Q: The target is antibiotic biosynthesis monooxygenase: MIARLWHGRTPTEKADDYLAFLQQRALPDYRSTPGNIAAYILRRAEGEVTHFTTLTYWHSLESIEAFAGSDISQAKYYPEDADFLLEYEATVQHSELYS

The starting antibody Fv, with heavy (HC) and light (LC) chains each numbered sequentially, is: VH: EVQLVQSGAEVKKPGASVKVSCKASGYTFTKSIMYWVRQAPGQGLEWIGEIEPFDGKTNFNEKFKSRATLTVDTSTSTAYLELSSLRSEDTAVYYCARGFRFDYWGQGTLVTVSS VL: DIQMTQSPSSLSASVGDRVTITCKASQNIYNNLAWFQQKPGKAPKGLIYSASKLQSGVPSRFSGSGSGTDFTLTISSLQPEDFATYYCQQYYTLPYTFGQGTKVEIK

Predicted structure:
């Protein structure tokens, strides 16, 4: 099992709208990709900046390629992200998940 | 001002295909997903599918996946729904709607399938 | 697929009444719920997203509440222009699904 973590930051005043966007666009997109096991959003307000992490679980690295393309370490962005994100982190982390 | 303007009503025979257009204006077309929803006469709403205009990626309700095609033409800011192998139960008003918050809907296109 | 069940299917009320419409999801959808108003012959209009967030331009007499599986749309003081059918819709997972609708008739 593979965990994929993406991190981003928004102005706190935009955080509720960004959460709604991620719930409506990103999470269903993850969940509809074959090999996705689960998808979650972690949110943490830090003053005028709010942090978002998408935490997704996958059967394999091959399953992630169907979502992220051949270079799975690259972060995937939607055009709408430009209205919310303070910066675009270029890469995402993948970790083996043990329980 | 955001507008979604759909093509006019259609009358089709069973087995035919229909293609409904949805022209968007008042926003950057490639910045929002486009949904398609239908409503049979006197009935509720049924989600058909969606298309991301910037890369053409689609998701469908499985009920329609074998018969529905969603496309976009970004040069004209127009989305298209094509539904093939029409049946009488496909008689409905077909709507396009802009994604995120579900805030803007087209006026609807009545498709009548008569035997 | 997630089933969305609305209650009641129809109601009649007087101007000024408080109207409550409920929506139940067949599984946990967290706050991924929208409410729509549809007047006869017109396209649906978004009222509420994220279960309780009012769309821009929607009168404050409309409110939404709930999370998980049980949701409520409330109209605090019914107006003549509120004659419509109201739909809930989940957007937690594909396919997106709607409730069957609640028709509100003004006496």

A: All structures and binding outcomes here are computed, not measured.

Q: Where does HC Phe102Leu stand relative to the starting design?

A: Far behind in predicted binding. Phe102, in CDR-H3, only grazes target Gln24, yet leucine leaves no reliable binding pose. So small a contact does not explain this; the ring may support the loop.

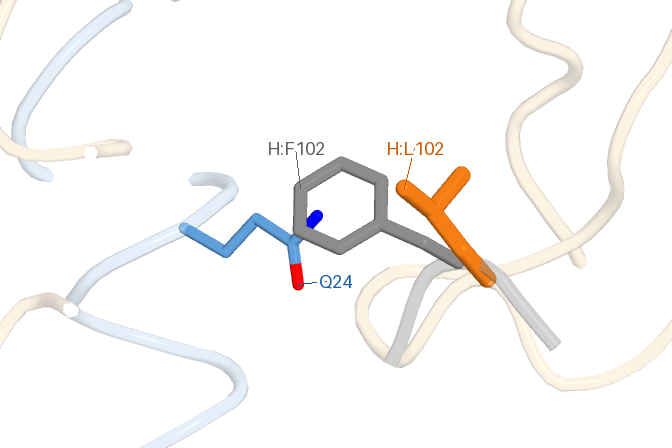
HC Phe102Leu near target Gln24, with the old side chain gray, the new one orange and target residues blue. Only one of the repeated predictions is pictured each time, with dashes for its possible hydrogen bonds; some don't hold up in repeat predictions, and the text doesn't count them.

Q: Does HC Ile33Lys with LC Tyr91Ile bind more or less avidly?

A: Far less avidly, the prediction says. Ile33 in CDR-H1 rests against target Arg25, and Tyr91 in CDR-L3 against target Gln24. The variant finds no convincing pose. Lysine may repel the arginine, but either change could be responsible.

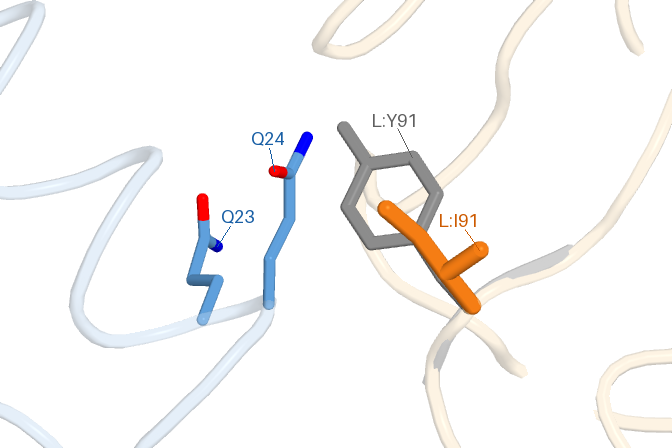
LC Tyr91Ile near target Gln23 and Gln24, overlaid on the earlier pose.

Q: Which way does binding move with HC Phe100Leu and LC Tyr92Gln?

A: Sharply downward in the model. Phe100 in CDR-H3 covers target Ala20, Phe21 and Gln24, while Tyr92 in CDR-L3 meets target Arg31 through packing and a backbone hydrogen bond. Placement becomes uncertain, perhaps because both broad rings are gone.

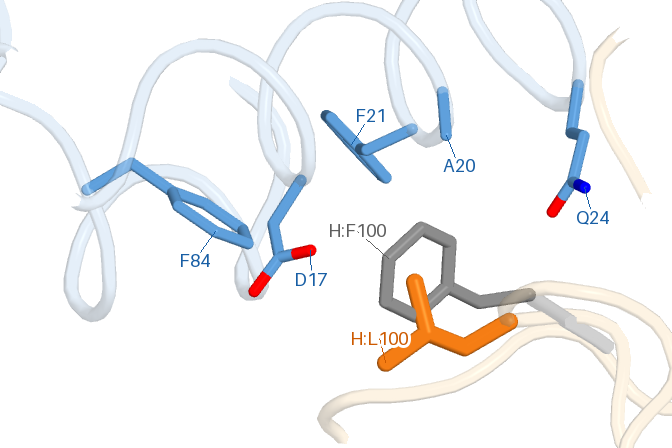
HC Phe100Leu with target Asp17, Ala20, Phe21, Gln24 and Phe84.

Q: Does binding rise after HC Ile33Leu and HC Lys57Leu?

A: No, it is predicted to fall steeply, with no dependable pose. Leucine reshapes the side chain against target Arg25, and at 57 in CDR-H2 it cannot keep lysine's salt bridge to target Asp29. Their effects cannot be separated.

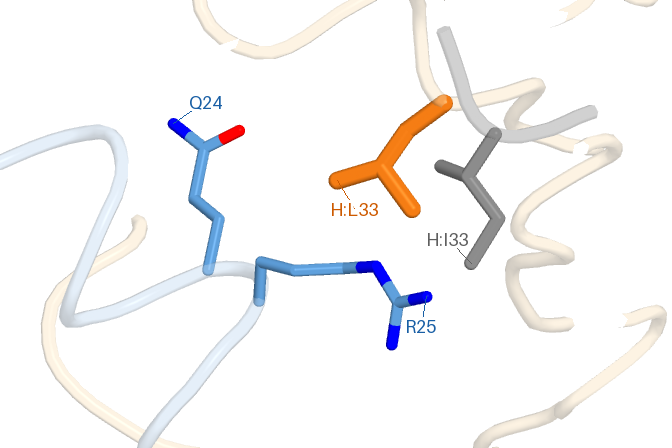
HC Ile33Leu beside target Gln24 and Arg25.

Q: True or false: HC Phe100Tyr with LC Tyr91Asp strengthens binding.

A: True, predicted binding improves, and this becomes the working design. Tyr100 keeps a ring against target Phe21 and Gln24, though the Ala20 contact drops away. Asp91 still touches Gln24 and adds a hydrogen bond to it, while LC Asn32 eases off target Gln23. A carboxylate suits glutamine's amide, but neither change is isolated.

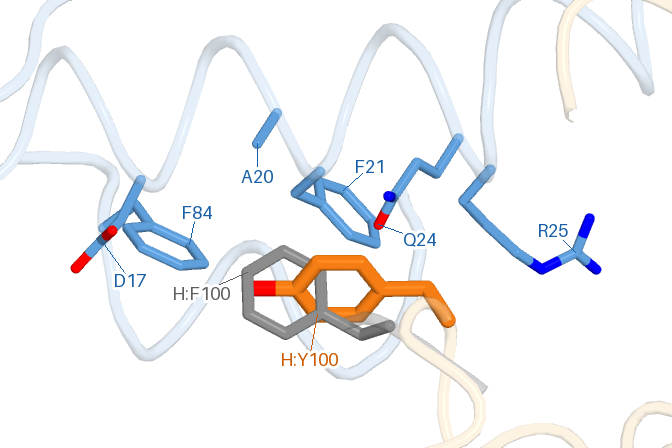
HC Phe100Tyr with target Asp17, Ala20, Phe21, Gln24, Arg25 and Phe84.

Q: How is binding affected by HC Ile33Asn and LC Thr93Asn?

A: Very negatively, as modelled. Ile33 lies against target Arg25, whereas Thr93 in CDR-L3 just brushes target Arg31. With both asparagines no pose is trustworthy, and the pair cannot show which matters.

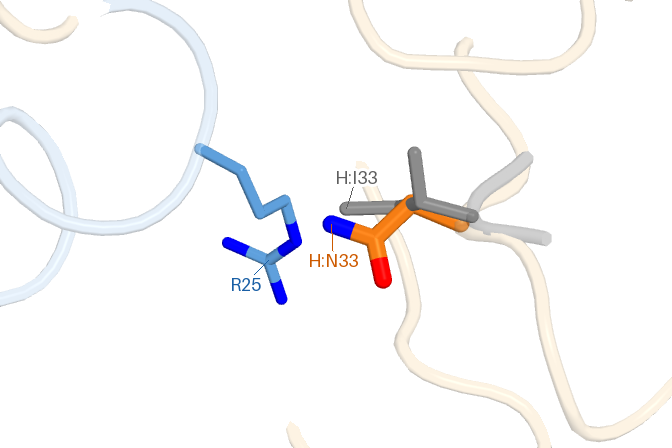
HC Ile33Asn beside target Arg25, overlaid on the earlier pose.

Q: Where does HC Glu50Phe with LC Tyr49Asp stand against the working design?

A: Far behind in the prediction, without a settled pose. Glu50 in CDR-H2 forms a salt bridge with target Arg25, which phenylalanine cannot. Framework Tyr49 hydrogen-bonds to target Asp17 and touches Ala20, so aspartate there could bring like charges together.

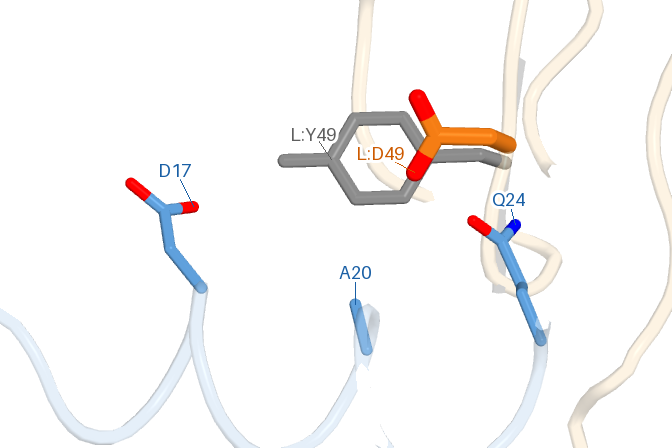
LC Tyr49Asp with target Asp17, Ala20 and Gln24, overlaid on the earlier pose.

Q: Does HC Ile33Asn alone bind more or less avidly?

A: Far less avidly, by prediction, and again with no reliable pose. This change suffices to unsettle the working design, possibly by removing nonpolar packing against target Arg25.

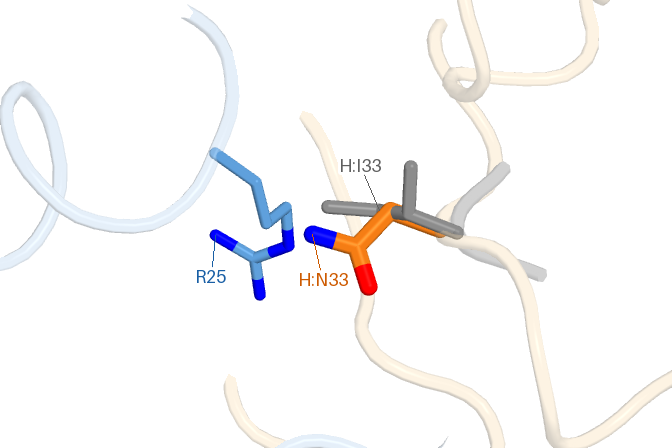
HC Ile33Asn and target Arg25, overlaid on the earlier pose.

Q: Which way does LC Asn32Lys move binding?

A: Steeply downward in the model. Asn32 in CDR-L1 now hardly reaches target Gln23, and lysine gives no credible pose. That faint contact explains little, though the longer side chain may not fit.

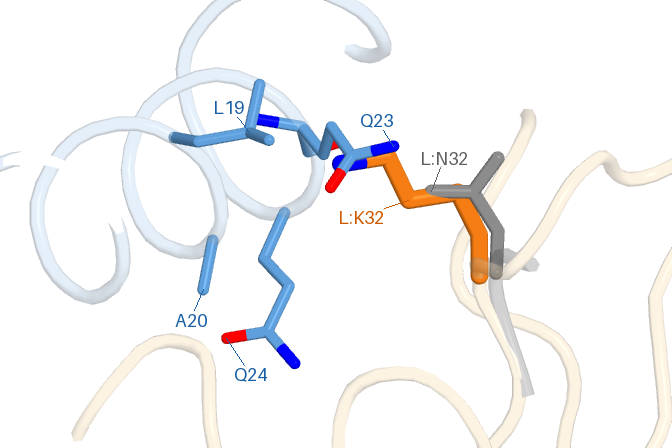
LC Asn32Lys with target Leu19, Ala20, Gln23 and Gln24, overlaid on the earlier pose.

Q: Does binding rise after LC Lys53His and LC Leu94Ser?

A: No, predicted binding falls a long way. Lys53 in CDR-L2 pairs with target Asp16, and Leu94 in CDR-L3 leans on target Pro28 and Ser32. Mostly neutral histidine and small serine are plausibly poor substitutes, and the pose becomes uncertain.

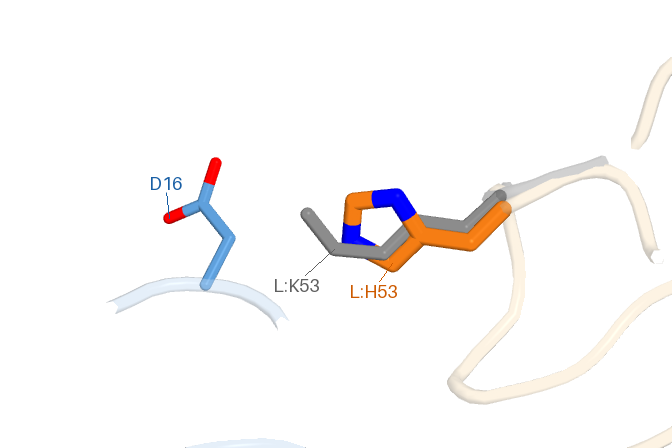
LC Lys53His near target Asp16, overlaid on the earlier pose.

Q: True or false: LC Tyr96Asn strengthens binding.

A: False; it is predicted to be much weaker. Tyr96 in CDR-L3 hydrogen-bonds to the backbone of target Gln24 and rests on Pro28. Asparagine is probably too short to do both, and no firm pose emerges.

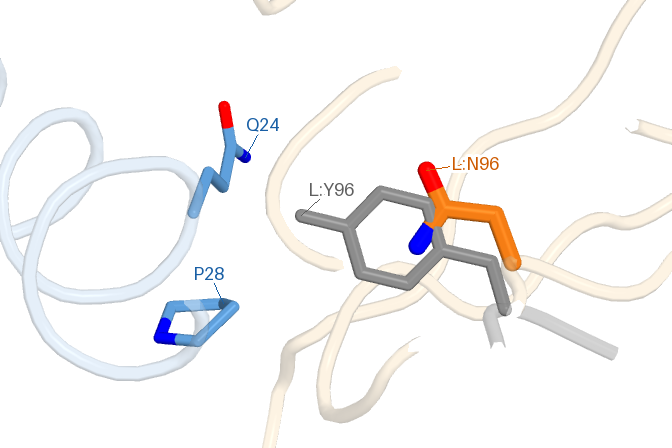
LC Tyr96Asn with target Gln24 and Pro28.

Q: How is binding affected by HC Ile33Asn with LC Leu94Arg?

A: Positively, in the prediction, and both enter the working design. Asn33 packs against target Arg25 as isoleucine did. Arg94 gives up leucine's contact with target Ser32 but keeps Pro28, adding a hydrogen bond to its backbone and a salt bridge to Asp29. HC Tyr35 gains a hydrogen bond to target Gln24, while HC Arg101 loses its bridge to target Asp17. Since Asn33 alone fares badly, Arg94 appears to compensate, though it is untested with Ile33.

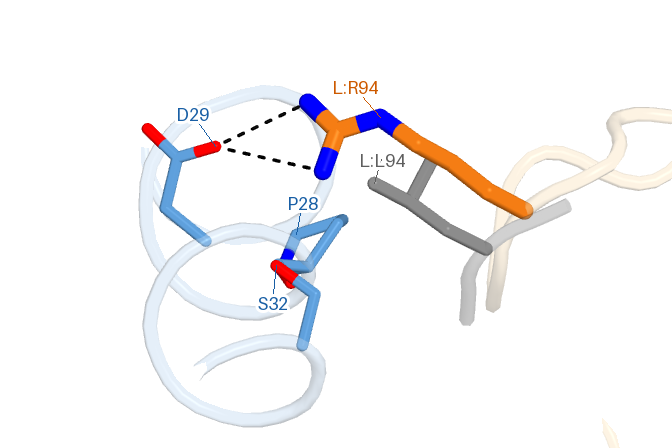
LC Leu94Arg with target Pro28, Asp29 and Ser32.

Q: Where does LC Tyr92Met with LC Arg94Met stand?

A: Far behind the working design, as computed, with no dependable pose. Methionine offers neither Tyr92's ring against target Arg31 nor Arg94's charge for target Asp29, and either loss could matter.

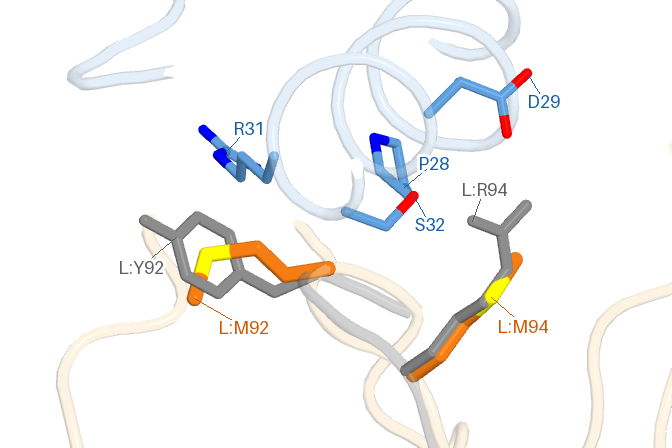
LC Tyr92Met and Arg94Met with target Pro28, Asp29, Arg31 and Ser32, overlaid on the earlier pose.

Q: Does HC Asn33Gln with LC Asn31Lys bind more or less avidly?

A: Less avidly, the model suggests. Gln33 still meets target Arg25, but Lys31 in CDR-L1 loses asparagine's hydrogen bond to target Gln23 and finds no lasting partner. The HC Tyr35 bond to target Gln24 and the HC Lys57 bridge to target Asp29 also disappear, which may contribute.

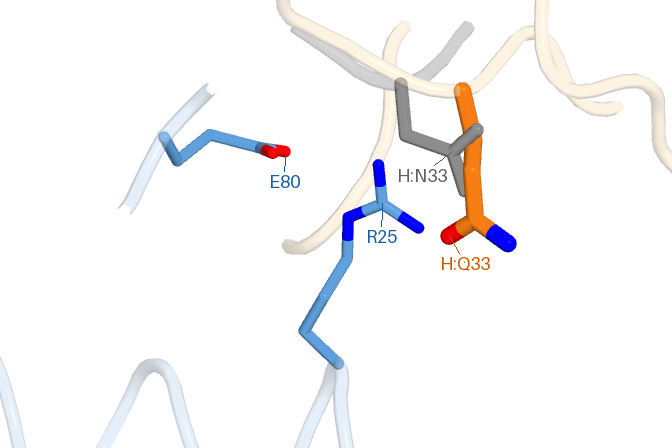
HC Asn33Gln with target Arg25 and Glu80.

Q: Which way does binding move with HC Lys31Arg and HC Arg101Lys?

A: Upward in the prediction, and both are kept. In CDR-H1, Arg31 retains the salt bridge to target Asp83 and packs on Ala82 instead of Pro79. In CDR-H3, Lys101 bridges to target Asp17, where arginine had no stable contact. HC Asn33 gains a backbone hydrogen bond with target Glu80, while LC Tyr92 loses its own with target Arg31. Better charge placement may help, but neither change is tested alone.

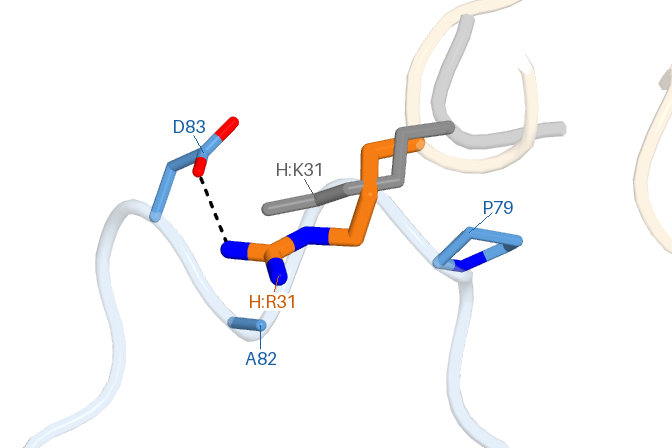
HC Lys31Arg with target Pro79, Ala82 and Asp83.

Q: Does binding rise after LC Thr93Asn?

A: Yes, it is predicted to rise, and the change stays. Threonine has no persistent contact here, whereas asparagine hydrogen-bonds to target Arg31, probably helped by its longer reach. LC Tyr92 regains its backbone bond to that arginine, and LC Asn32 and Tyr96 settle against target Gln23 and Pro28. Its earlier poor showing came alongside HC Ile33Asn, which was then damaging even alone.

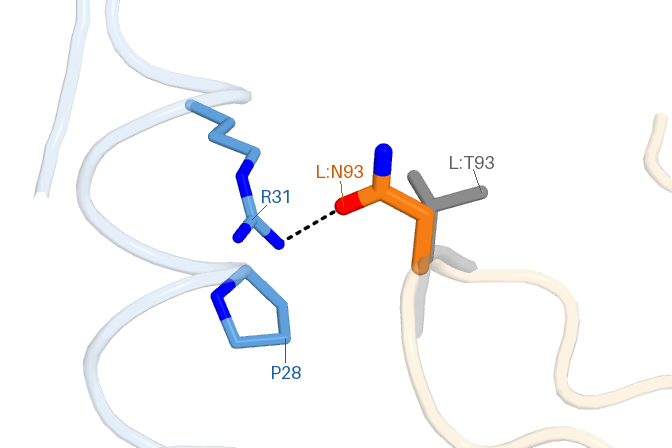
LC Thr93Asn with target Pro28 and Arg31.

Q: Which design is best overall?

A: The one carrying HC Lys31Arg, Ile33Asn, Phe100Tyr and Arg101Lys with LC Tyr91Asp, Thr93Asn and Leu94Arg. It has a confidently modelled interface and is predicted to bind far better than the start: VH: EVQLVQSGAEVKKPGASVKVSCKASGYTFTRSNMYWVRQAPGQGLEWIGEIEPFDGKTNFNEKFKSRATLTVDTSTSTAYLELSSLRSEDTAVYYCARGYKFDYWGQGTLVTVSS VL: DIQMTQSPSSLSASVGDRVTITCKASQNIYNNLAWFQQKPGKAPKGLIYSASKLQSGVPSRFSGSGSGTDFTLTISSLQPEDFATYYCQQDYNRPYTFGQGTKVEIK

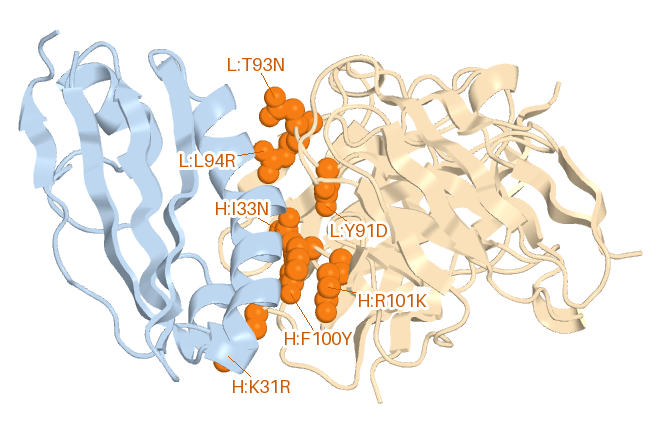
The final complex, with target pale blue, binder pale orange and side chains that differ from the start as orange spheres.

Q: What does this target want from a binder?

A: The predictions favor positive side chains facing its aspartates: LC Lys53 at Asp16, HC Lys101 at Asp17, HC Lys57 and LC Arg94 at Asp29, and HC Arg31 at Asp83. Target Arg25 takes an acidic partner, HC Glu52.

They also favor aromatic rings along the helical surface: HC Tyr100 over target Ala20, Phe21, Gln24 and Phe84, LC Tyr49 at Asp17 and Ala20, LC Tyr96 at Gln24 and Pro28, and LC Tyr92 at Arg31. Hydrogen bonds from LC Asn31, HC Tyr35 and LC Asn93 secure target Gln23, Gln24 and Arg31 respectively.

They disfavor shrinking HC Phe102 or LC Tyr96, putting lysine at LC 32, and using HC Asn33 without LC Arg94. Removing salt-bridging charges also looks risky, though that evidence comes from paired changes.